# Mutating a minibinder against catechol-2,3-dioxygenase

The starting design, a 64-residue minibinder, laid its first strand against catechol-2,3-dioxygenase. Binder Arg8 and Arg10 made backbone hydrogen bonds with target Ile103, and Arg10 formed a salt bridge with target Asp104. Binder Tyr5 and Ile7 met target Leu157, while Tyr58 and Phe60, on the third strand, covered target Pro154 and Thr158, respectively.

Target sequence: MPYSAPAATRIGHVHLKVSDLDRAIAFYSGALGFSLTQRYGQQAAFLGAGGYHHHIGLNTWDSAGGTPPPARHTGLYHSAFLYPDRAALAAVVKRVVDAGIAIDGAADHGVSEAVYLRDPDQNGVELYRDRPEADWPRDADGQIAMFNRPLDVPALLTLA

Starting binder: RFVTYKIRYRVRAENAPEIARWLYRNALGYGSGRVRVESFRLEPAPDDPDYYYLYVTYTFRERR

All structures and binding effects here were computed, not measured. Each trial mutated the baseline, meaning the best design so far, and was compared with it.

## Trial 1: R61P

R61P was predicted to bind better and became the baseline. Neither side chain at this third-strand position touched the target steadily, so contacts did not explain the gain.

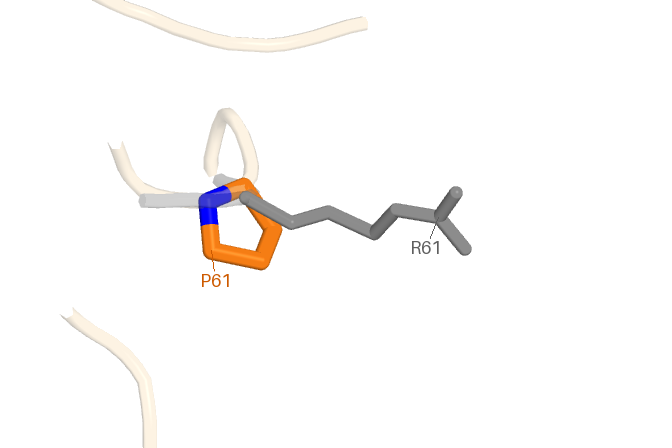
R61P, with no target residue near enough to draw; close-ups show old side chains gray, new ones orange and target residues blue. Only one of the repeated predictions is pictured each time, with dashes for its possible hydrogen bonds; the description keeps to bonds found in a majority of the models.

## Trial 2: Y9E + Y58N

With Y9E + Y58N, predicted affinity fell sharply. Binder Tyr9 had rested on target Ile103, and Tyr58 on target Pro154. Small polar replacements probably suited these nonpolar surfaces poorly, and the model found no reliable placement.

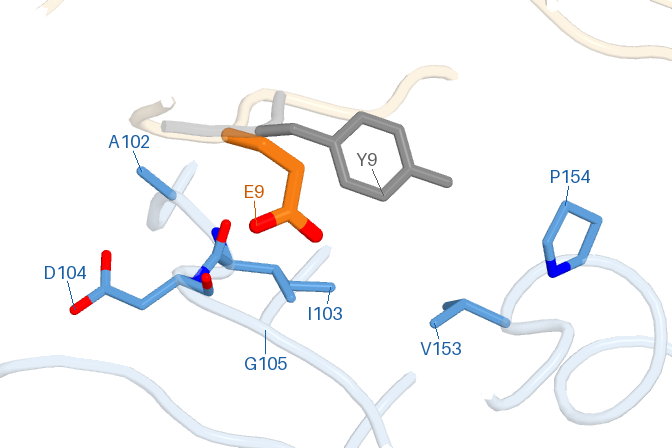
Y9E overlaid on the earlier pose, near target Ile103, Val153 and Pro154.

## Trial 3: Y5E + R10Q

Y5E + R10Q was expected to reduce affinity greatly, and its position became uncertain. Binder Tyr5 had lain against target Lys94 and Leu157. Glutamate offered less nonpolar surface there, while neutral Gln10 could not keep the salt bridge to target Asp104; either could have hurt.

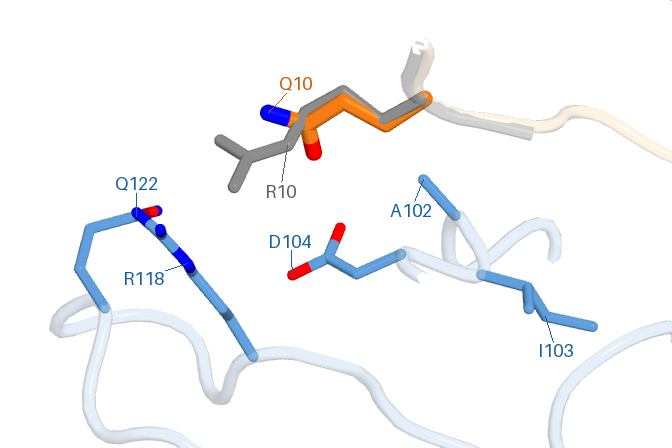
R10Q overlaid on the earlier pose, near target Ile103, Asp104 and Arg118.

## Trial 4: I7E + R8E

I7E + R8E was far less likely to bind, by the model, and had no dependable pose. Binder Ile7 had nestled against target Val97 and Leu157, where burying a charge would probably be costly. The second glutamate replaced an arginine that had reached target Gly100 and Ala102.

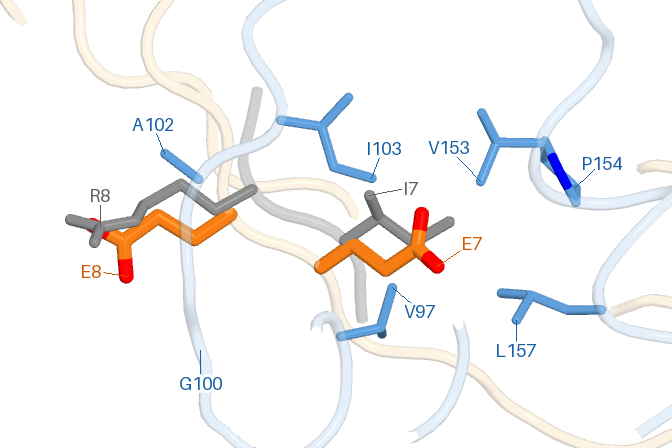
I7E + R8E overlaid on the earlier pose, near target Val97, Ala102 and Leu157.

## Trial 5: R8Q + Y58M

R8Q + Y58M was predicted to bind much worse. Binder Arg8 had hydrogen-bonded to the backbone of target Gly100, and Tyr58 had covered target Pro154. Glutamine can donate hydrogen bonds and methionine is nonpolar, yet no convincing complex emerged, for reasons the contacts left unclear.

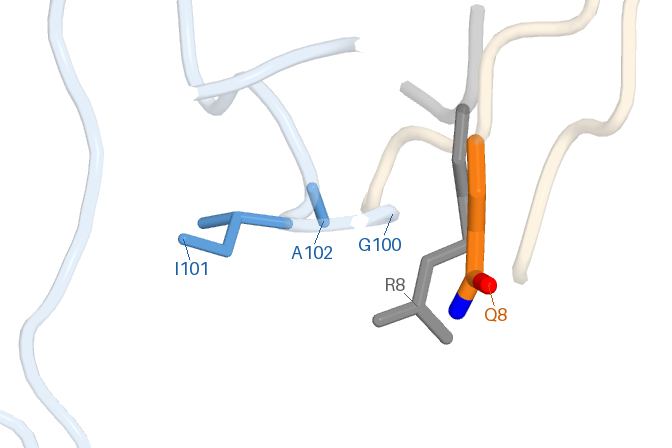
R8Q overlaid on the earlier pose, near target Gly100, Ile101 and Ala102.

## Trial 6: Y9D + Y58W

Predicted affinity dropped steeply with Y9D + Y58W, and the binder could not be placed reliably. Aspartate was probably a poor partner for target Ile103, and tryptophan may have crowded target Pro154.

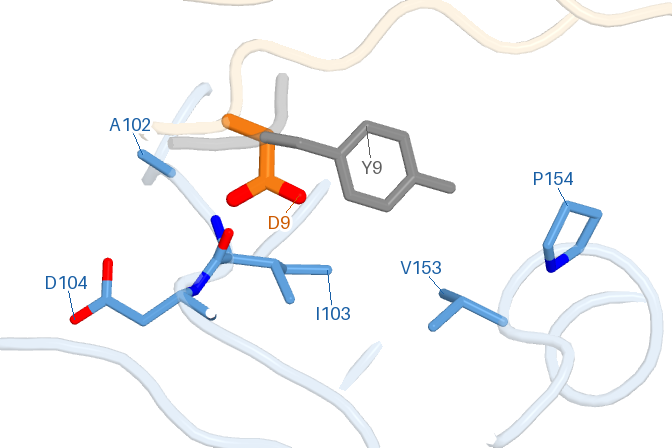
Y9D overlaid on the earlier pose, near target Ile103, Asp104 and Val153.

## Trial 7: I7V + Y51F

I7V + Y51F left predicted affinity about the same and was not kept. The shorter binder Val7 still touched target Val97 but no longer reached Leu157, a loss that seemed tolerable. Binder position 51 had no steady contact either way.

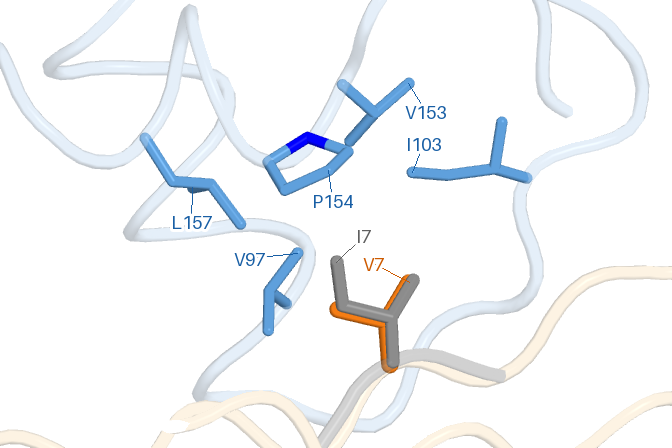
I7V beside target Val97 and Leu157.

## Trial 8: R10T + Y51T

R10T + Y51T was expected to reduce affinity severely and gave no trustworthy pose. Threonine could not replace binder Arg10's salt bridge to target Asp104. Binder Tyr51 had no steady target contact, but losing its ring may have unsettled the fold.

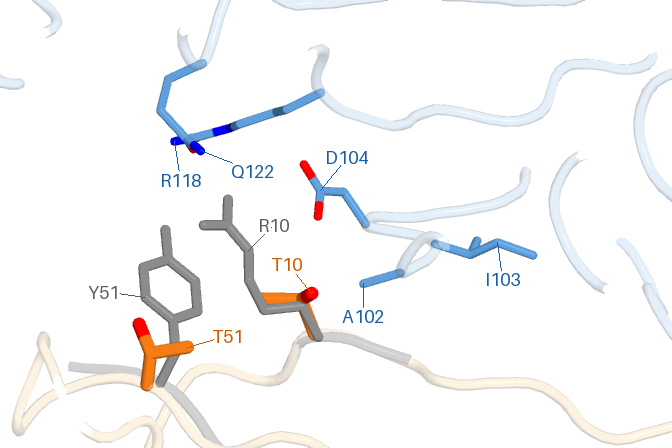
R10T + Y51T overlaid on the earlier pose, near target Asp104 and Arg118.

## Trial 9: A45V + F60V

A45V + F60V was expected to enhance affinity and was carried forward. Binder Val60 still met target Thr158, suggesting that no ring was needed, while loop position 45 stayed off the interface. Binder Ile7 gained target Val153 and Tyr5 lost target Lys94, perhaps through a small resettling.

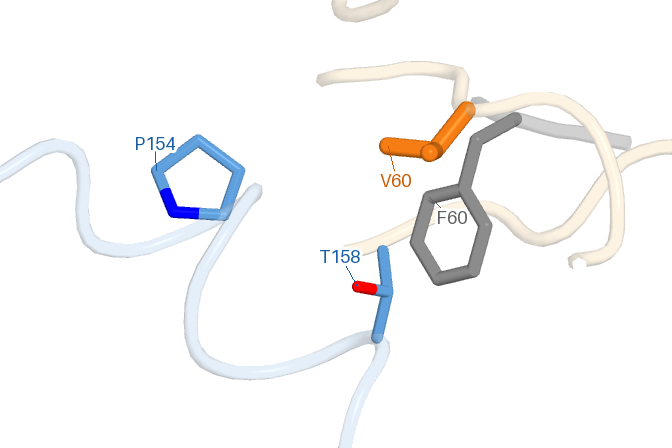
F60V beside target Pro154 and Thr158.

## Trial 10: R8K + Y30H

Predicted affinity rose with R8K + Y30H, giving a new baseline. Binder Lys8 kept its contact with target Ala102 and its backbone bond to Ile103. The hydrogen bond to target Gly100 vanished, so it was apparently dispensable. Binder helix position 30 had no steady contact before or after, leaving the gain unexplained.

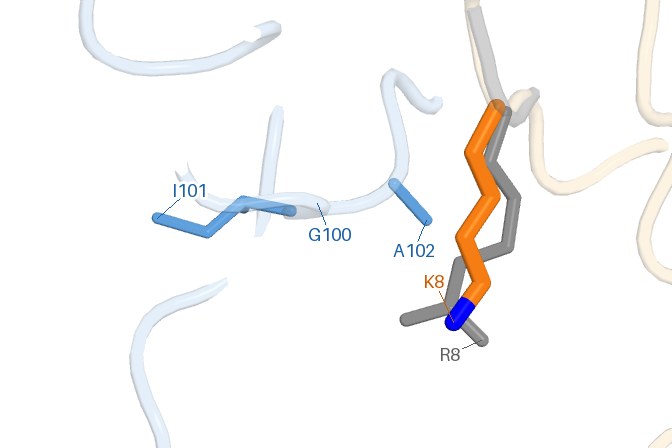
R8K beside target Gly100, Ile101 and Ala102.

## Trial 11: T59S

T59S made no appreciable difference to predicted affinity and was dropped. It removed a methyl group from a third-strand residue that had no lasting target contact in either form.

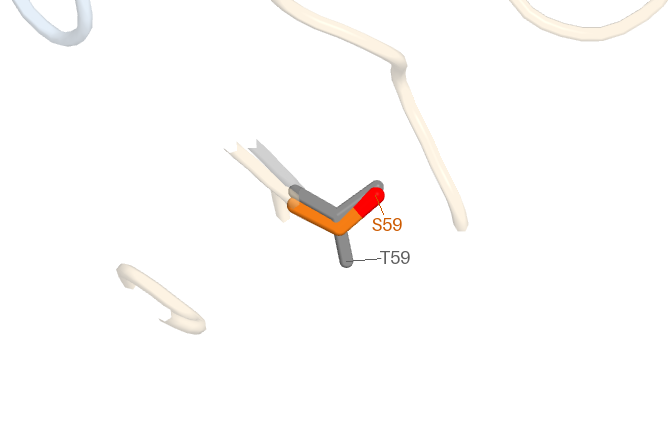
T59S, with no target residue close enough to show.

## Trial 12: I19Q + Y58V

I19Q + Y58V was more likely to bind, by the model, and was adopted. Binder Val58 stayed on target Pro154, while helix position 19 remained off the interface. Binder Tyr5 picked up target Lys94 and Val97, and Tyr9 reached target Val153. Binder Val35 lost target Pro154 and Ala155, and Arg10 lost a hydrogen bond to target Gln122. Compact, strand-favoring valine may have let the sheet settle differently, though neither mutation was tested alone.

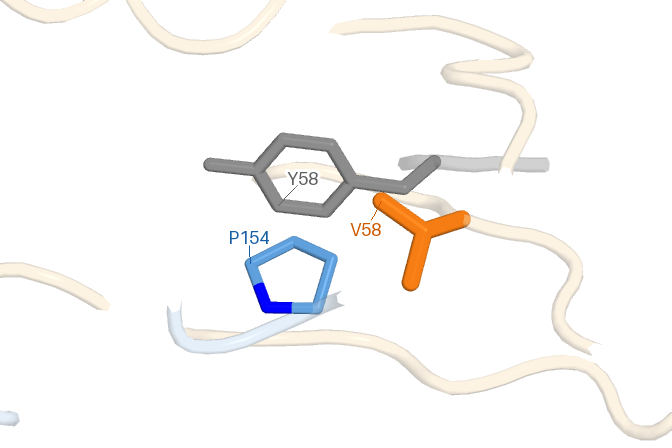
Y58V beside target Pro154.

## Trial 13: A13K + N26Q

A13K + N26Q was predicted to bind better and became the baseline. In the binder's helix, Asn26 had hydrogen-bonded to target Asp152, whereas the longer Gln26 simply leaned against it. Position 13 had no steady contact either way, so the contacts offered no clear cause.

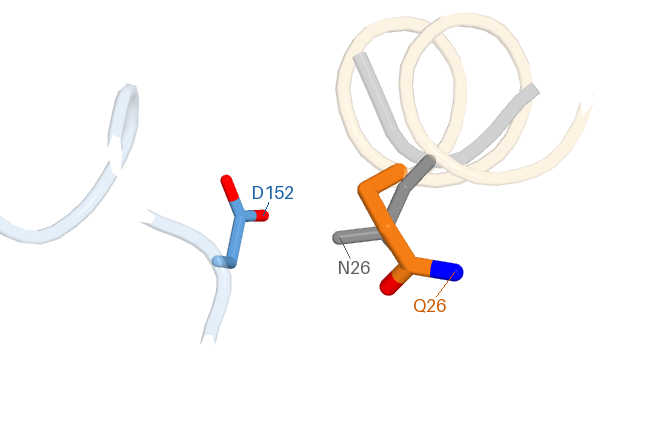
N26Q beside target Asp152.

## Trial 14: R63K

With R63K, predicted affinity was essentially unchanged, and the baseline stood. Lysine in the binder's tail still touched target Leu159 and Ala160. It lost arginine's hydrogen bond to the Leu159 backbone, which apparently mattered little.

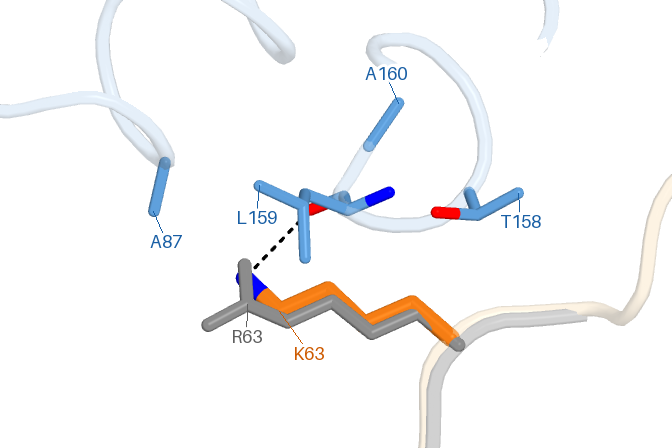
R63K beside target Thr158, Leu159 and Ala160.

## Trial 15: F2R + V37I

F2R + V37I was expected to enhance affinity and was retained. Neither strand position contacted the target steadily, so any effect was probably indirect. Binder Ile7 and Val35 regained target Val153 and Pro154, respectively, while Arg63 lost target Ala160.

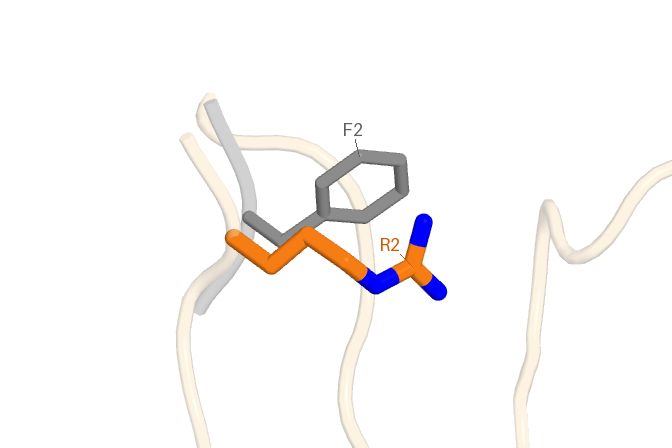
F2R, with no target residue within drawing range.

## Trial 16: Y5K + R10K

Y5K + R10K was predicted to bind far worse, and the pose shifted. Binder Tyr5 had covered target Lys94, Val97 and Leu157; Lys5 only grazed target Thr158. Binder Lys10 kept the backbone bond to target Ile103 but left Asp104 for Gly100 and Ala102, Lys8's former partner, as though the strand had slipped. Binder Ile7 lost target Val97 and Val153. New contacts, from binder Tyr9 to target Val97 and Pro154 and from binder Arg12 to target Asp104, apparently did not compensate.

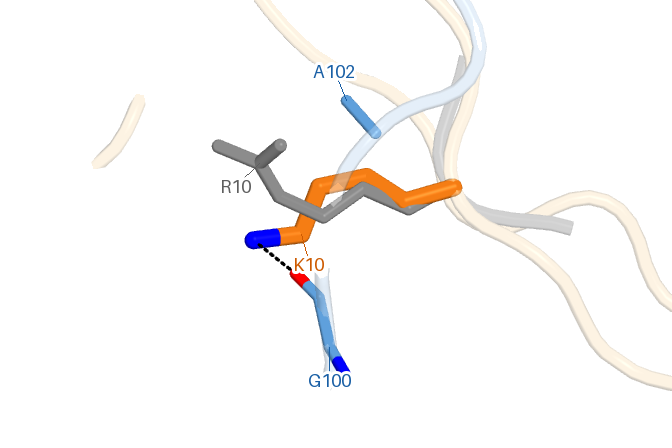
R10K near target Gly100 and Ala102, with the old binder overlaid on the new pose.

## Trial 17: Y5Q + Y9R

Y5Q + Y9R was much less likely to bind, by the model, and found no credible placement. Binder Tyr5 and Tyr9 had together covered target Val97, Leu157, Ile103 and Val153, a nonpolar patch that polar replacements probably served badly.

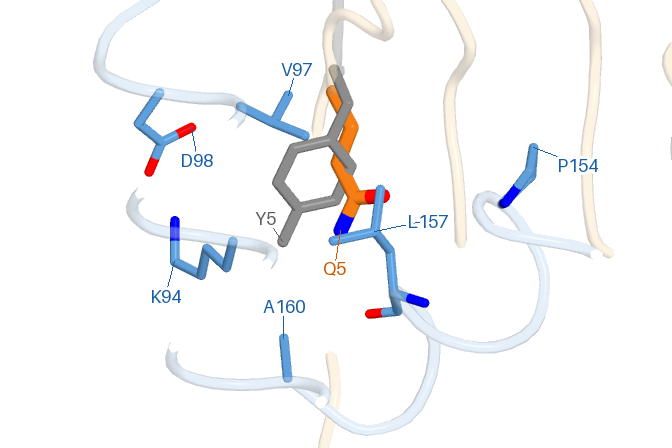
Y5Q overlaid on the earlier pose, near target Lys94, Val97 and Leu157.

## Trial 18: K6E + Y9E

For K6E + Y9E, predicted affinity plunged and the pose was unresolved. Binder Lys6 had only brushed target Val97, whereas Tyr9 had lain on target Ile103 and Val153. Losing the ring seemed the likelier cause, although the charge reversal could have contributed.

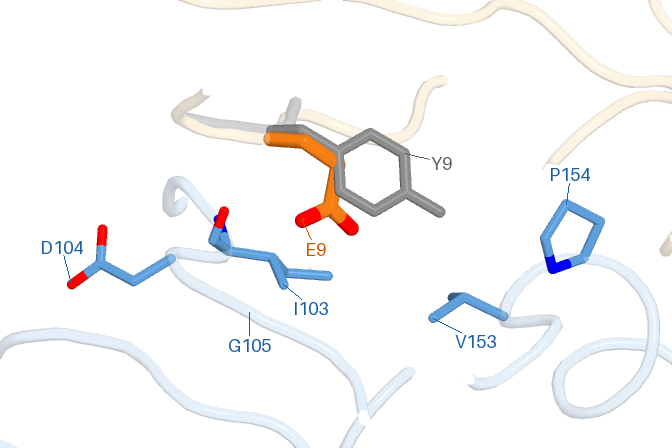
Y9E overlaid on the earlier pose, near target Ile103, Val153 and Pro154.

## The best design and what the target wants

The best design came from trial 15 and combined F2R + R8K + A13K + I19Q + N26Q + Y30H + V37I + A45V + Y58V + F60V + R61P. It was predicted to bind far better than the start, with a confidently modelled interface.

Final binder: RRVTYKIKYRVRKENAPEQARWLYRQALGHGSGRVRIESFRLEPVPDDPDYYYLYVTVTVPERR

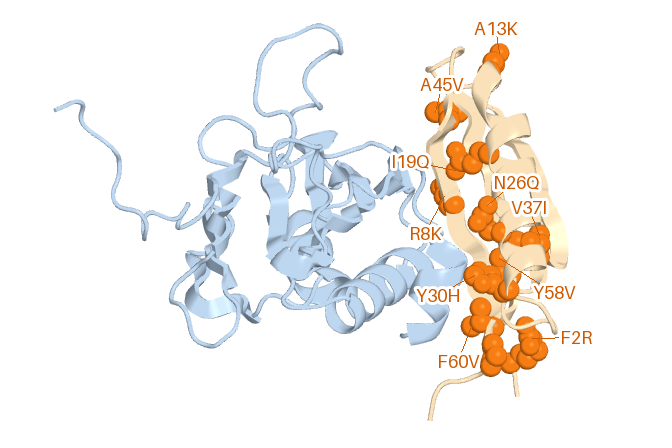
The final complex, with the target pale blue, the binder pale orange and mutated side chains as orange spheres.

The predictions favored a binder strand hydrogen-bonded to target Ile103 through the backbone at positions 8 and 10. Binder Tyr5, Ile7 and Tyr9 supplied nonpolar cover for target Val97, Ile103, Val153 and Leu157, with valine tolerated at position 7. Lysine or arginine suited binder position 8, and arginine at 10 paired with target Asp104 despite the like charge of nearby target Arg118.

Compact valines at binder positions 58 and 60 sufficed over target Pro154 and Thr158, the latter also hydrogen-bonded by binder Arg34. In the final model, the binder's helix added Trp22 along target Pro150 to Asp152, Leu23 on target Pro154, and polar Gln26 and His30 at target Asp152, with His30 now forming a hydrogen bond.

The predictions argued against charged or small polar residues at binder positions 5, 7 and 9, and against replacing Arg10. Those mutations all came in pairs, so their individual costs remained uncertain.